The target is the putative enoyl-CoA hydratase echA8 from Bacillales, and the binder is a nanobody (VHH) of 122 residues.

Target sequence: MFNYETIQVNDEKPVLRVNLNRPEKANAMNAQMNQELDDVITRVRQNHDYRVIVFTGNGRVFSAGADMKEMSGILKDNPTDTTWIREDQLQRHEFLHKFDTLDQITVAAINGPMRGAGMALAMVCDFRIMAEEADGGLPEIERGLFFSGGGTPRLVNLVGPLKAKELIMLGETFTAEEADKMGLVNKVVPREELEAATDELVGKLTAKSFAPLRISKKIVNAAVPAIDPLLYYDAELQEAVMTAGGTADQMAGFEKAKK

Starting nanobody: QWQLVESGGGLVQAGGSLRLSCTASGFIFRLISMGWYRQTAGNEREWVAFITFSGKTDYADSVKGRFTISRDNAKNTVYLQMNSLKPEDTAVYYCAASASLDSKWRDYVDYWGQGTPVTVSS

A model of the two together, with the target as the first chain:
Amino acid sequence: MFNYETIQVNDEKPVLRVNLNRPEKANAMNAQMNQELDDVITRVRQNHDYRVIVFTGNGRVFSAGADMKEMSGILKDNPTDTTWIREDQLQRHEFLHKFDTLDQITVAAINGPMRGAGMALAMVCDFRIMAEEADGGLPEIERGLFFSGGGTPRLVNLVGPLKAKELIMLGETFTAEEADKMGLVNKVVPREELEAATDELVGKLTAKSFAPLRISKKIVNAAVPAIDPLLYYDAELQEAVMTAGGTADQMAGFEKAKK
Amino acid sequence: QWQLVESGGGLVQAGGSLRLSCTASGFIFRLISMGWYRQTAGNEREWVAFITFSGKTDYADSVKGRFTISRDNAKNTVYLQMNSLKPEDTAVYYCAASASLDSKWRDYVDYWGQGTPVTVSS
Repeated sequence: MFNYETIQVNDEKPVLRVNLNRPEKANAMNAQMNQELDDVITRVRQNHDYRVIVFTGNGRVFSAGADMKEMSGILKDNPTDTTWIREDQLQRHEFLHKFDTLDQITVAAINGPMRGAGMALAMVCDFRIMAEEADGGLPEIERGLFFSGGGTPRLVNLVGPLKAKELIMLGETFTAEEADKMGLVNKVVPREELEAATDELVGKLTAKSFAPLRISKKIVNAAVPAIDPLLYYDAELQEAVMTAGGTADQMAGFEKAKK
Repeated sequence: QWQLVESGGGLVQAGGSLRLSCTASGFIFRLISMGWYRQTAGNEREWVAFITFSGKTDYADSVKGRFTISRDNAKNTVYLQMNSLKPEDTAVYYCAASASLDSKWRDYVDYWGQGTPVTVSS
């Protein structure tokens, strides 16, 4: 069945509930969580007994995004072999593509703060309900990186390129009210009402005939401009950015000081 | 592997000042948020100040206006400037490293220093 270490899965056919389950680590998306999320959607993709998948976070946070403690450790341990960065970024692209093409309708119940890859997970869902107390942000630019892995074209399709540049290039947080105004979420509710509002939406979705529902999702998605395959090269660009100005220079300076 | 080394603690009279330092190694400092926490005997560790990887700061209400957190990425060091010290500030002060994005996430400490004692006498 669905027995995972970093996510909690409740099988309530025709609904599957997937809770990010590293609450003590702000639901940071480490390699294990990424593998488990990929496994869950891969296993249900061919099974139409599941019609709706709900994603949320256990604890106070939806997701902090990429696990920076894990990434920092890998960079420190592998200062010259950075191919893992490229592979990680390609896997994020492949995951978002697989997610977009699910027959199941996906719903994000945004229970708290979402950042970076965590926000990308919410954005790739078909519907988003957000707690008033939650906020969002794409802080990669503040870390000397950029928002990569497939999130940018999806953000542009949701809010337009002007707002997308603002969010990505300034790296500032936005409130749930701001998310609603820019069209990023379907609904904003007080945190204590989030589960009930989510269940109401799920009930409306499961009351529909599944074939026309999933076909309608595919037709809507087909009307959105195709993501240019060249955007997958942001994986190589992120590797270059990550190695060009920070990590390599830090290691070189550290070695010189010892000598 | 991951190390946080505090210094600058000691004894000071009420109204005085101290500057704590914490030097980090074993991780990429500029990517990690840092904080200061303190603990008195028999009590839980309490948050004092937080500075994100991007330099945004926040403070506990009890120290706001008196304490200033800062970081120097070139030296892998975070500082806590403590002014107008009160006897109530007496505690062991701990440096903390966190992947957290802002002060809302301050409970998500990934690594702790060993602590440096501060005593404020009347």

The site combines helical parts of the target, including Met68 to Lys76, Glu142, Arg143 and Met242 to Phe254, with loops that include Pro23 to Ala28, Arg60 to Asp67, Pro113, Arg115 and Asp135. Residues are numbered sequentially along each chain, without an antibody numbering scheme. All structures and effects on binding described here are computed predictions, not laboratory measurements.

Each step makes one or two substitutions in the nanobody and compares the variant with the incumbent, the best design so far. CDR1, CDR2 and CDR3 are the nanobody's binding loops.

Step 1. What does tyrosine in place of Asp102, in CDR3, do? The starting design cannot be placed reliably on the target, so the aspartate's partners are unknown.

Result: The substitution is expected to hurt, and the starting design remains the incumbent. The variant's placement is also uncertain, so no contact explains the decline.

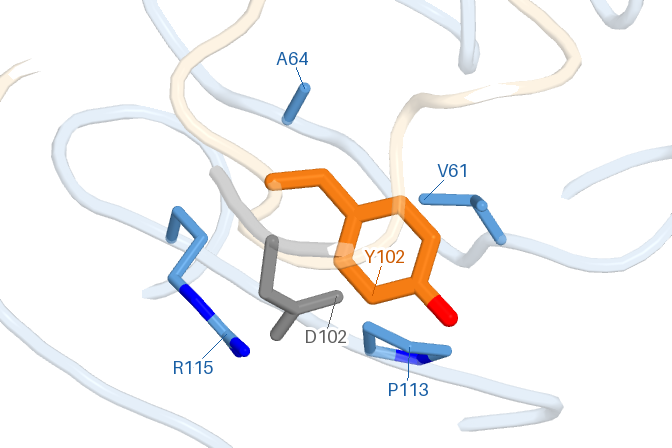
Tyrosine (new, orange) in place of Asp102 (old, gray), with the old binder laid onto the new pose and target Val61, Ala64, Pro113 and Arg115 in blue. In every panel, a dashed line is a polar contact in that particular model; the text follows the consensus of the predictions, so the two can differ.

Step 2. What about phenylalanine in place of Tyr108, another CDR3 residue with no dependable contacts to report?

Result: This is expected to help, and Phe108 is carried forward. The nanobody now takes a defined position, with the ring against target Glu24, Lys25, Ala26, Arg60 and Val61. Only a hydroxyl has gone, which suggests that this patch, where charged residues also offer nonpolar stems, suits a plain aromatic ring.

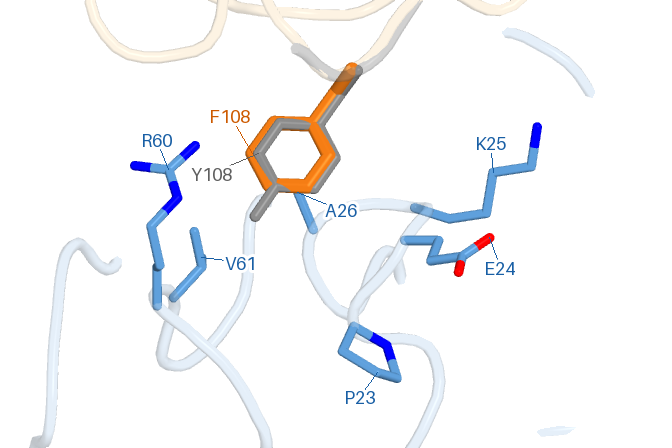
Phenylalanine in place of Tyr108, with target Pro23 to Ala26, Arg60 and Val61.

Step 3. Asp107 in CDR3 forms a salt bridge with target Arg60. How does the longer glutamate fare in its place?

Result: Predicted binding is about the same, so Asp107 stays. Glutamate makes the same bridge, and the charge appears to matter more than the length of the side chain.

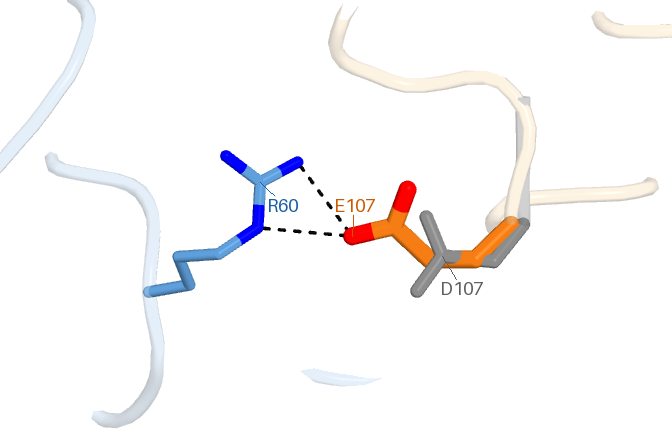
Glutamate in place of Asp107, with target Arg60.

Step 4. Trp105 in CDR3 lies against target Ala26, Val61, Ala64, Pro113 and Arg115. What happens with leucine in its place?

Result: Leucine is expected to help and joins the incumbent. It rests on Pro113 alone, while the nanobody's Lys104 no longer sits close to target Arg115. Relief of that repulsion between positive charges may outweigh the surface given up.

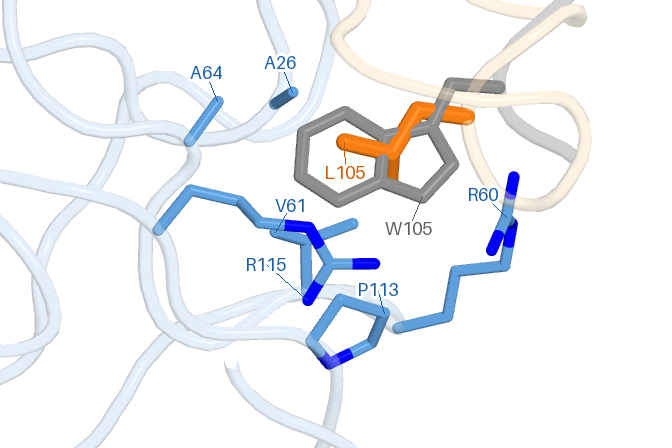
Leucine in place of Trp105, with target Ala26, Arg60, Val61, Ala64, Pro113 and Arg115.

Step 5. What follows from glycine in place of Asp107, which still pairs with target Arg60?

Result: The change is expected to hurt and is dropped. Glycine only grazes Arg60. Since glutamate is tolerated here, the lost salt bridge is the likely cause, though a more flexible backbone could contribute.

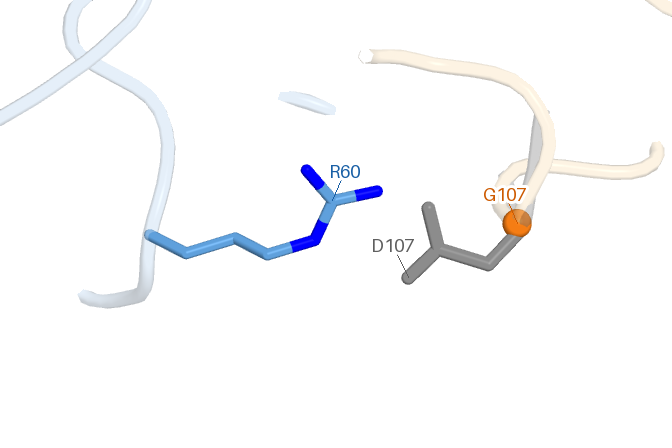
Glycine in place of Asp107, with target Arg60.

Step 6. In CDR3, Lys104 forms a salt bridge with target Asp135 and hydrogen-bonds through its backbone to Arg60, while Phe108 covers Glu24 to Ala26, Arg60 and Val61. What do proline in place of Lys104 and tyrosine in place of Phe108 do?

Result: Together they are expected to hurt, and neither is kept. Proline, which has neither a charge nor a backbone NH, loses both bonds and merely brushes Arg60, Arg115 and Asp135. Tyr108 loses Lys25. Elsewhere the nanobody's Leu101 leaves target Arg115 and Pro139, and its Ile28 loses a backbone bond to target Ser72. Either substitution could be responsible.

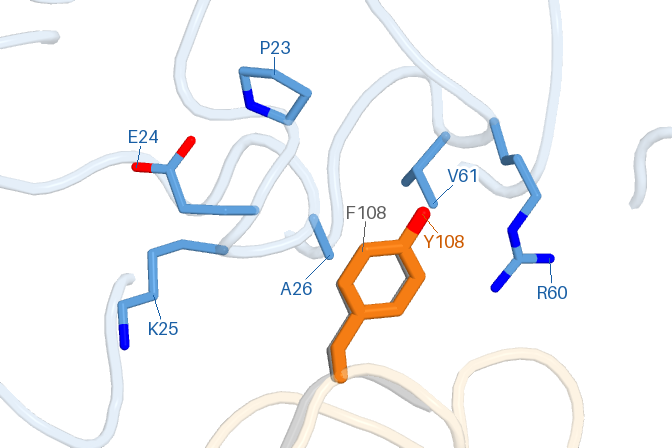
Tyrosine in place of Phe108, with target Pro23 to Ala26, Arg60 and Val61.

Step 7. Phe108 sits on that same patch, and its neighbour Val109 just reaches target Lys25. How does the design respond to leucine in place of Phe108 and alanine in place of Val109?

Result: The pair is expected to hurt badly, so the incumbent stands. The nanobody no longer has a reliable placement. Leucine may be too small to replace the flat ring, but its effect cannot be separated from that of the alanine.

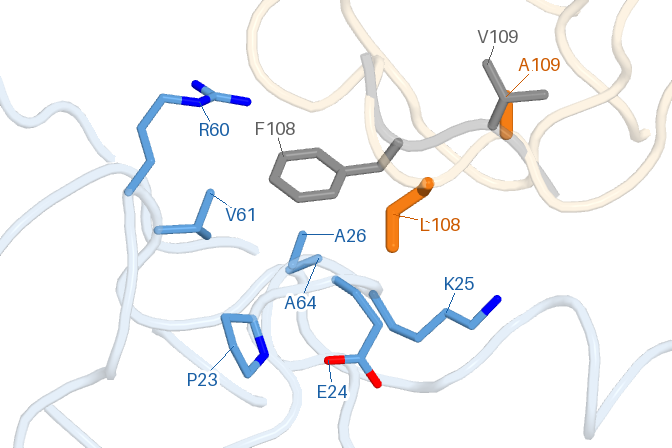
Leucine in place of Phe108 and alanine in place of Val109, with target Pro23 to Ala26, Arg60, Val61 and Ala64.

Step 8. In CDR1, Arg30 hydrogen-bonds to target Thr247 and the backbone of Arg143, and Leu31 bonds to Arg143 through its own backbone. What comes of serine in place of Arg30 and tyrosine in place of Leu31?

Result: These substitutions are expected to help, and both are carried forward. Ser30 makes only glancing contact with Thr247 and Gln250. Tyr31 keeps the backbone bond and settles against target Met68, Leu75 and Met242. Nearby, the nanobody's Ile28 gains target Phe254, and the backbone of its Phe29 bonds to target Gln250. A ring covering hydrophobic helix surfaces is a plausible reason, although the smaller serine may also let the loop sit better.

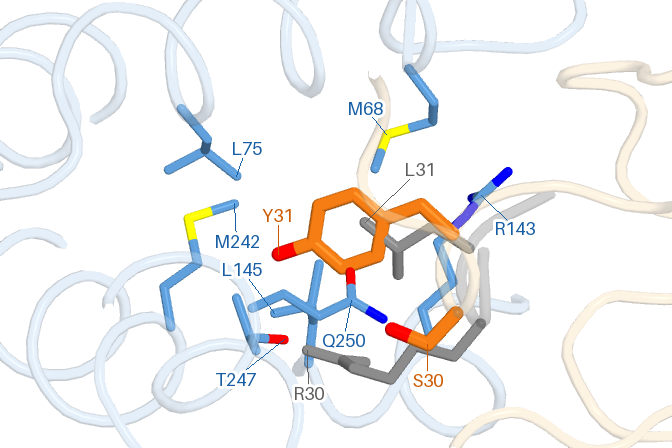
Serine in place of Arg30 and tyrosine in place of Leu31, with target Met68, Leu75, Arg143, Met242, Thr247 and Gln250.

Step 9. Ile32 in CDR1 has no consistent partner, and Ala99 in CDR3 bonds through its backbone to target Arg143. What is the effect of phenylalanine in place of Ile32 and glutamine in place of Ala99?

Result: The two are expected to help greatly, and the variant becomes the incumbent. Phe32 lies on target Lys69 and Ser72. Gln99 retains the Arg143 bond, fits against Asp67 and Met68, and hydrogen-bonds to the Met68 backbone. The nanobody also gains bonds from Phe27 to target Gln250 and from Thr52 to target Glu142, and its Tyr31 reaches Ser72, while its Trp2 leaves Lys69 and its Ile28 leaves Gln250. Both larger side chains seem to fill unused space, and neither can be credited alone.

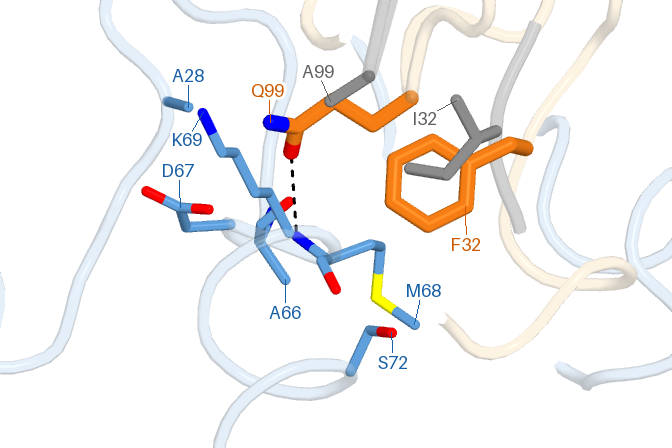
Phenylalanine in place of Ile32 and glutamine in place of Ala99, with target Ala28, Ala66 to Lys69 and Ser72.

Step 10. Leu105 rests on target Pro113, and Asp107 pairs with target Arg60. What happens with lysine in place of Leu105 and serine in place of Asp107?

Result: This combination is expected to hurt severely and is set aside. Lys105 lies against Arg60, and Ser107 scarcely reaches target Glu24. CDR1 shifts too, gaining some packing but losing hydrogen bonds to target Thr247 and Gln250. The likely problem is that an attraction to Arg60 has become a repulsion.

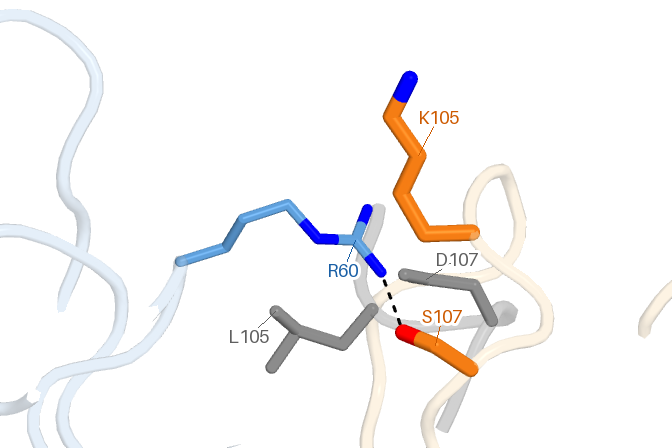
Lysine in place of Leu105 and serine in place of Asp107, with target Arg60 and the old binder laid onto the new pose.

Step 11. Gln99 engages target Asp67, Met68 and Arg143, and Asp102 forms a salt bridge with target Arg115. How do phenylalanine in place of Gln99 and threonine in place of Asp102 fare?

Result: They are expected to hurt a great deal, leaving the incumbent unchanged. The variant's position is too uncertain for contacts to be read. Phenylalanine cannot make glutamine's side-chain hydrogen bond and threonine cannot make a salt bridge, so either loss, or both, may be to blame.

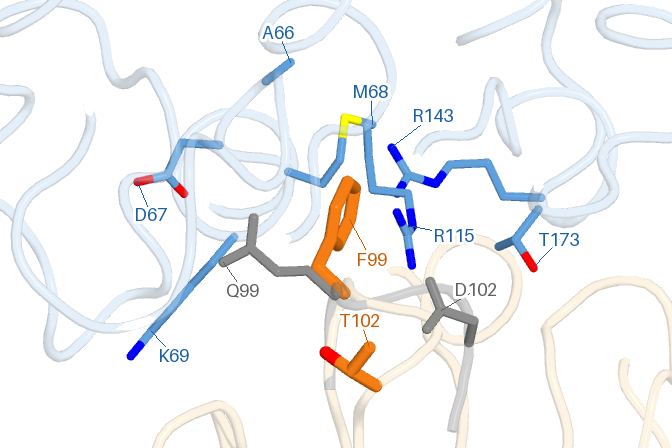
Phenylalanine in place of Gln99 and threonine in place of Asp102, laid onto the earlier design's pose, with target Ala66 to Lys69, Arg115, Arg143 and Thr173.

Step 12. Tyr31 touches target Met68, Ser72, Leu75 and Met242 and bonds to the Met242 backbone, while Phe108 occupies its patch by target Val61. What about methionine in place of Tyr31 with tyrosine in place of Phe108?

Result: Both are discarded, as the pair is expected to hurt. Met31 keeps Ser72 and Leu75 and makes a backbone bond to Arg143, but gives up Met68 and Met242. CDR1 also loses its backbone bonds to Gln250. Tyr108 holds the whole patch and adds a hydrogen bond to Arg60. A looser CDR1 may explain the decline, though step 2 suggests that the hydroxyl has a cost of its own.

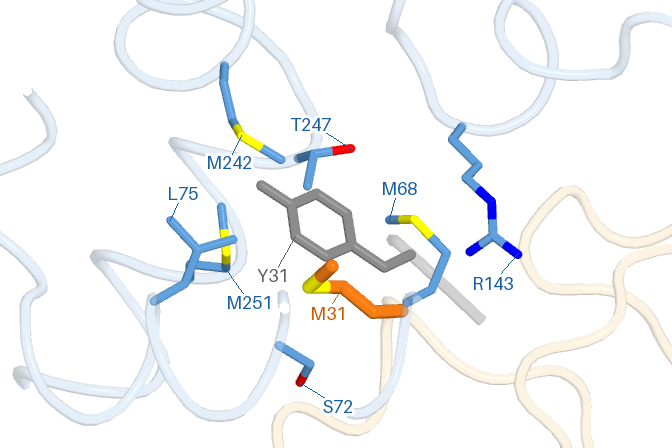
Methionine in place of Tyr31, with target Met68, Ser72, Leu75, Arg143 and Met242.

Step 13. Ile28 in CDR1 nestles among target Ser72, Leu75, Thr247 and Phe254, and Ser54 in CDR2 hydrogen-bonds to target Glu142 through both backbone and side chain. What do histidine in place of Ile28 and leucine in place of Ser54 do?

Result: The substitutions are expected to hurt, and the incumbent holds. His28 keeps all those neighbours except Thr247. Leu54 still touches Glu142 but makes neither bond, and CDR1 loses bonds to target Met242, Thr247 and Gln250. Leucine probably suits an acidic partner poorly, and a polar histidine may also unsettle CDR1.

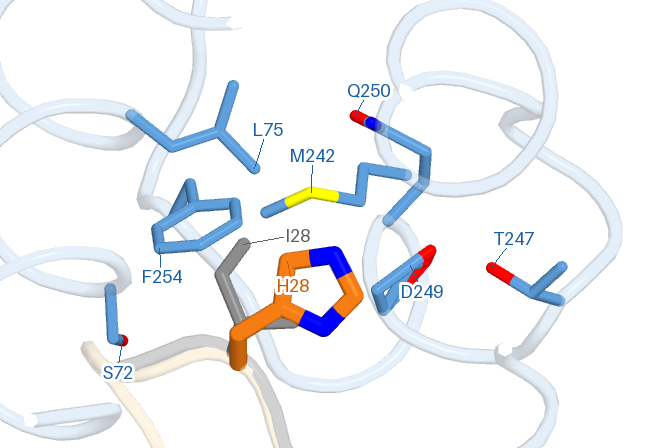
Histidine in place of Ile28, with target Ser72, Leu75, Met242, Thr247, Gln250 and Phe254.

Step 14. Thr52 in CDR2 sits against target Glu142 and hydrogen-bonds to it. What follows from histidine in its place?

Result: This single substitution is expected to hurt sharply. His52 finds no lasting partner, and CDR1 again loses its bonds to Met242, Thr247 and Gln250. The ring may be too bulky for the spot that threonine occupies, disturbing the fit beyond CDR2.

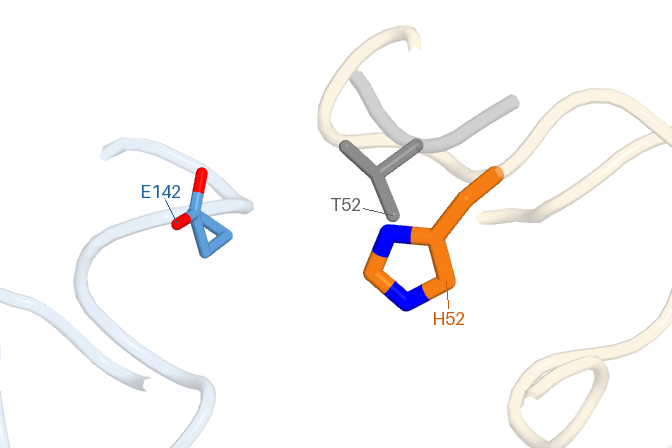
Histidine in place of Thr52, with target Glu142.

Step 15. What does glycine do in place of Ser103, a CDR3 residue without a regular contact on the target?

Result: The expected effect is neutral, and Ser103 is retained. Glycine has no steady partner either. The nanobody's Gln99 trades its contact with target Asp67 for bonds to the Ala64 and Ala66 backbones, its Phe32 gains Met68, and its Leu101 leaves Pro139 and Arg143. These shifts may roughly cancel.

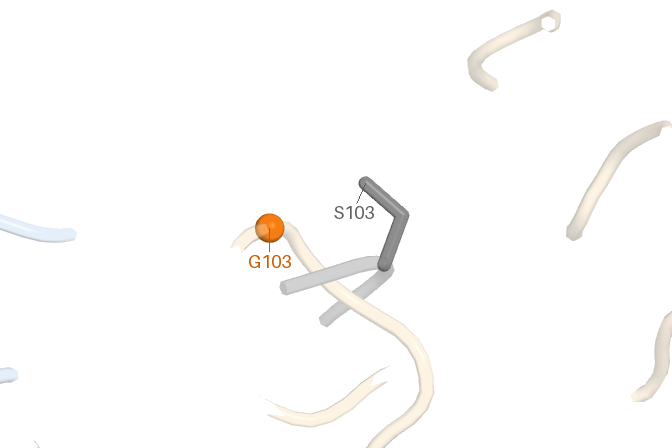
Glycine in place of Ser103, with no target residue near enough to be drawn.

Step 16. Phe53 in CDR2 leans on target Arg143 and Gly144. How does histidine fare in its place?

Result: It is expected neither to help nor to hurt appreciably, so Phe53 stays. His53 keeps Arg143 and loses Gly144, suggesting that either ring can lie on the arginine and that the glycine contact adds little.

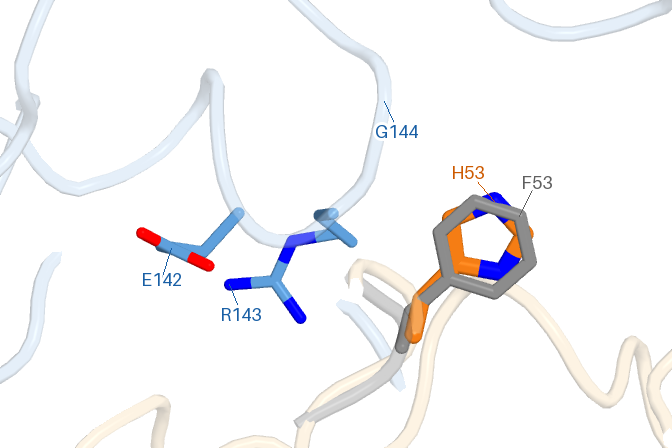
Histidine in place of Phe53, with target Glu142, Arg143 and Gly144.

The best design of the series is the incumbent from step 9, predicted to bind far better than the start. It carries the substituted residues Ser30, Tyr31, Phe32, Gln99, Leu105 and Phe108.

Final nanobody: QWQLVESGGGLVQAGGSLRLSCTASGFIFSYFSMGWYRQTAGNEREWVAFITFSGKTDYADSVKGRFTISRDNAKNTVYLQMNSLKPEDTAVYYCAASQSLDSKLRDFVDYWGQGTPVTVSS

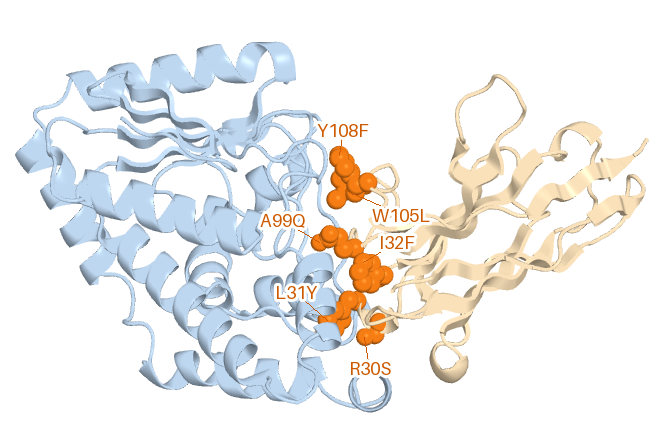
The whole final complex, with the target pale blue, the nanobody pale orange and the side chains that differ from the start as orange spheres.

In CDR3, the predictions favor phenylalanine at 108 for the patch from target Glu24 to Ala26, Arg60 and Val61, leucine over tryptophan at 105 beside Pro113, and either acidic residue at 107 to meet Arg60. The favored design also pairs its Asp102 with target Arg115 and its Lys104 with target Asp135, and uses Gln99 to reach the Met68 backbone, though the evidence for these comes mostly from double substitutions.

In CDR1, they favor hydrophobic and aromatic side chains against the target's helices: Ile28, Tyr31 and Phe32, alongside a small Ser30 that bonds to target Thr247 in the final complex. Each of these is tested only as part of a pair. In CDR2, they favor small hydroxyl-bearing residues at 52 and probably 54 to hydrogen-bond with target Glu142. There is latitude for histidine at 53 and, in CDR3, for glycine at 103.

The predictions argue against tyrosine at 102 or 108, histidine at 52 and removal of the acid at 107. With less certainty, because these changes come in pairs, they also disfavor lysine at 105 beside target Arg60, proline at 104, phenylalanine at 99 and loss of the ring at 31 or 108.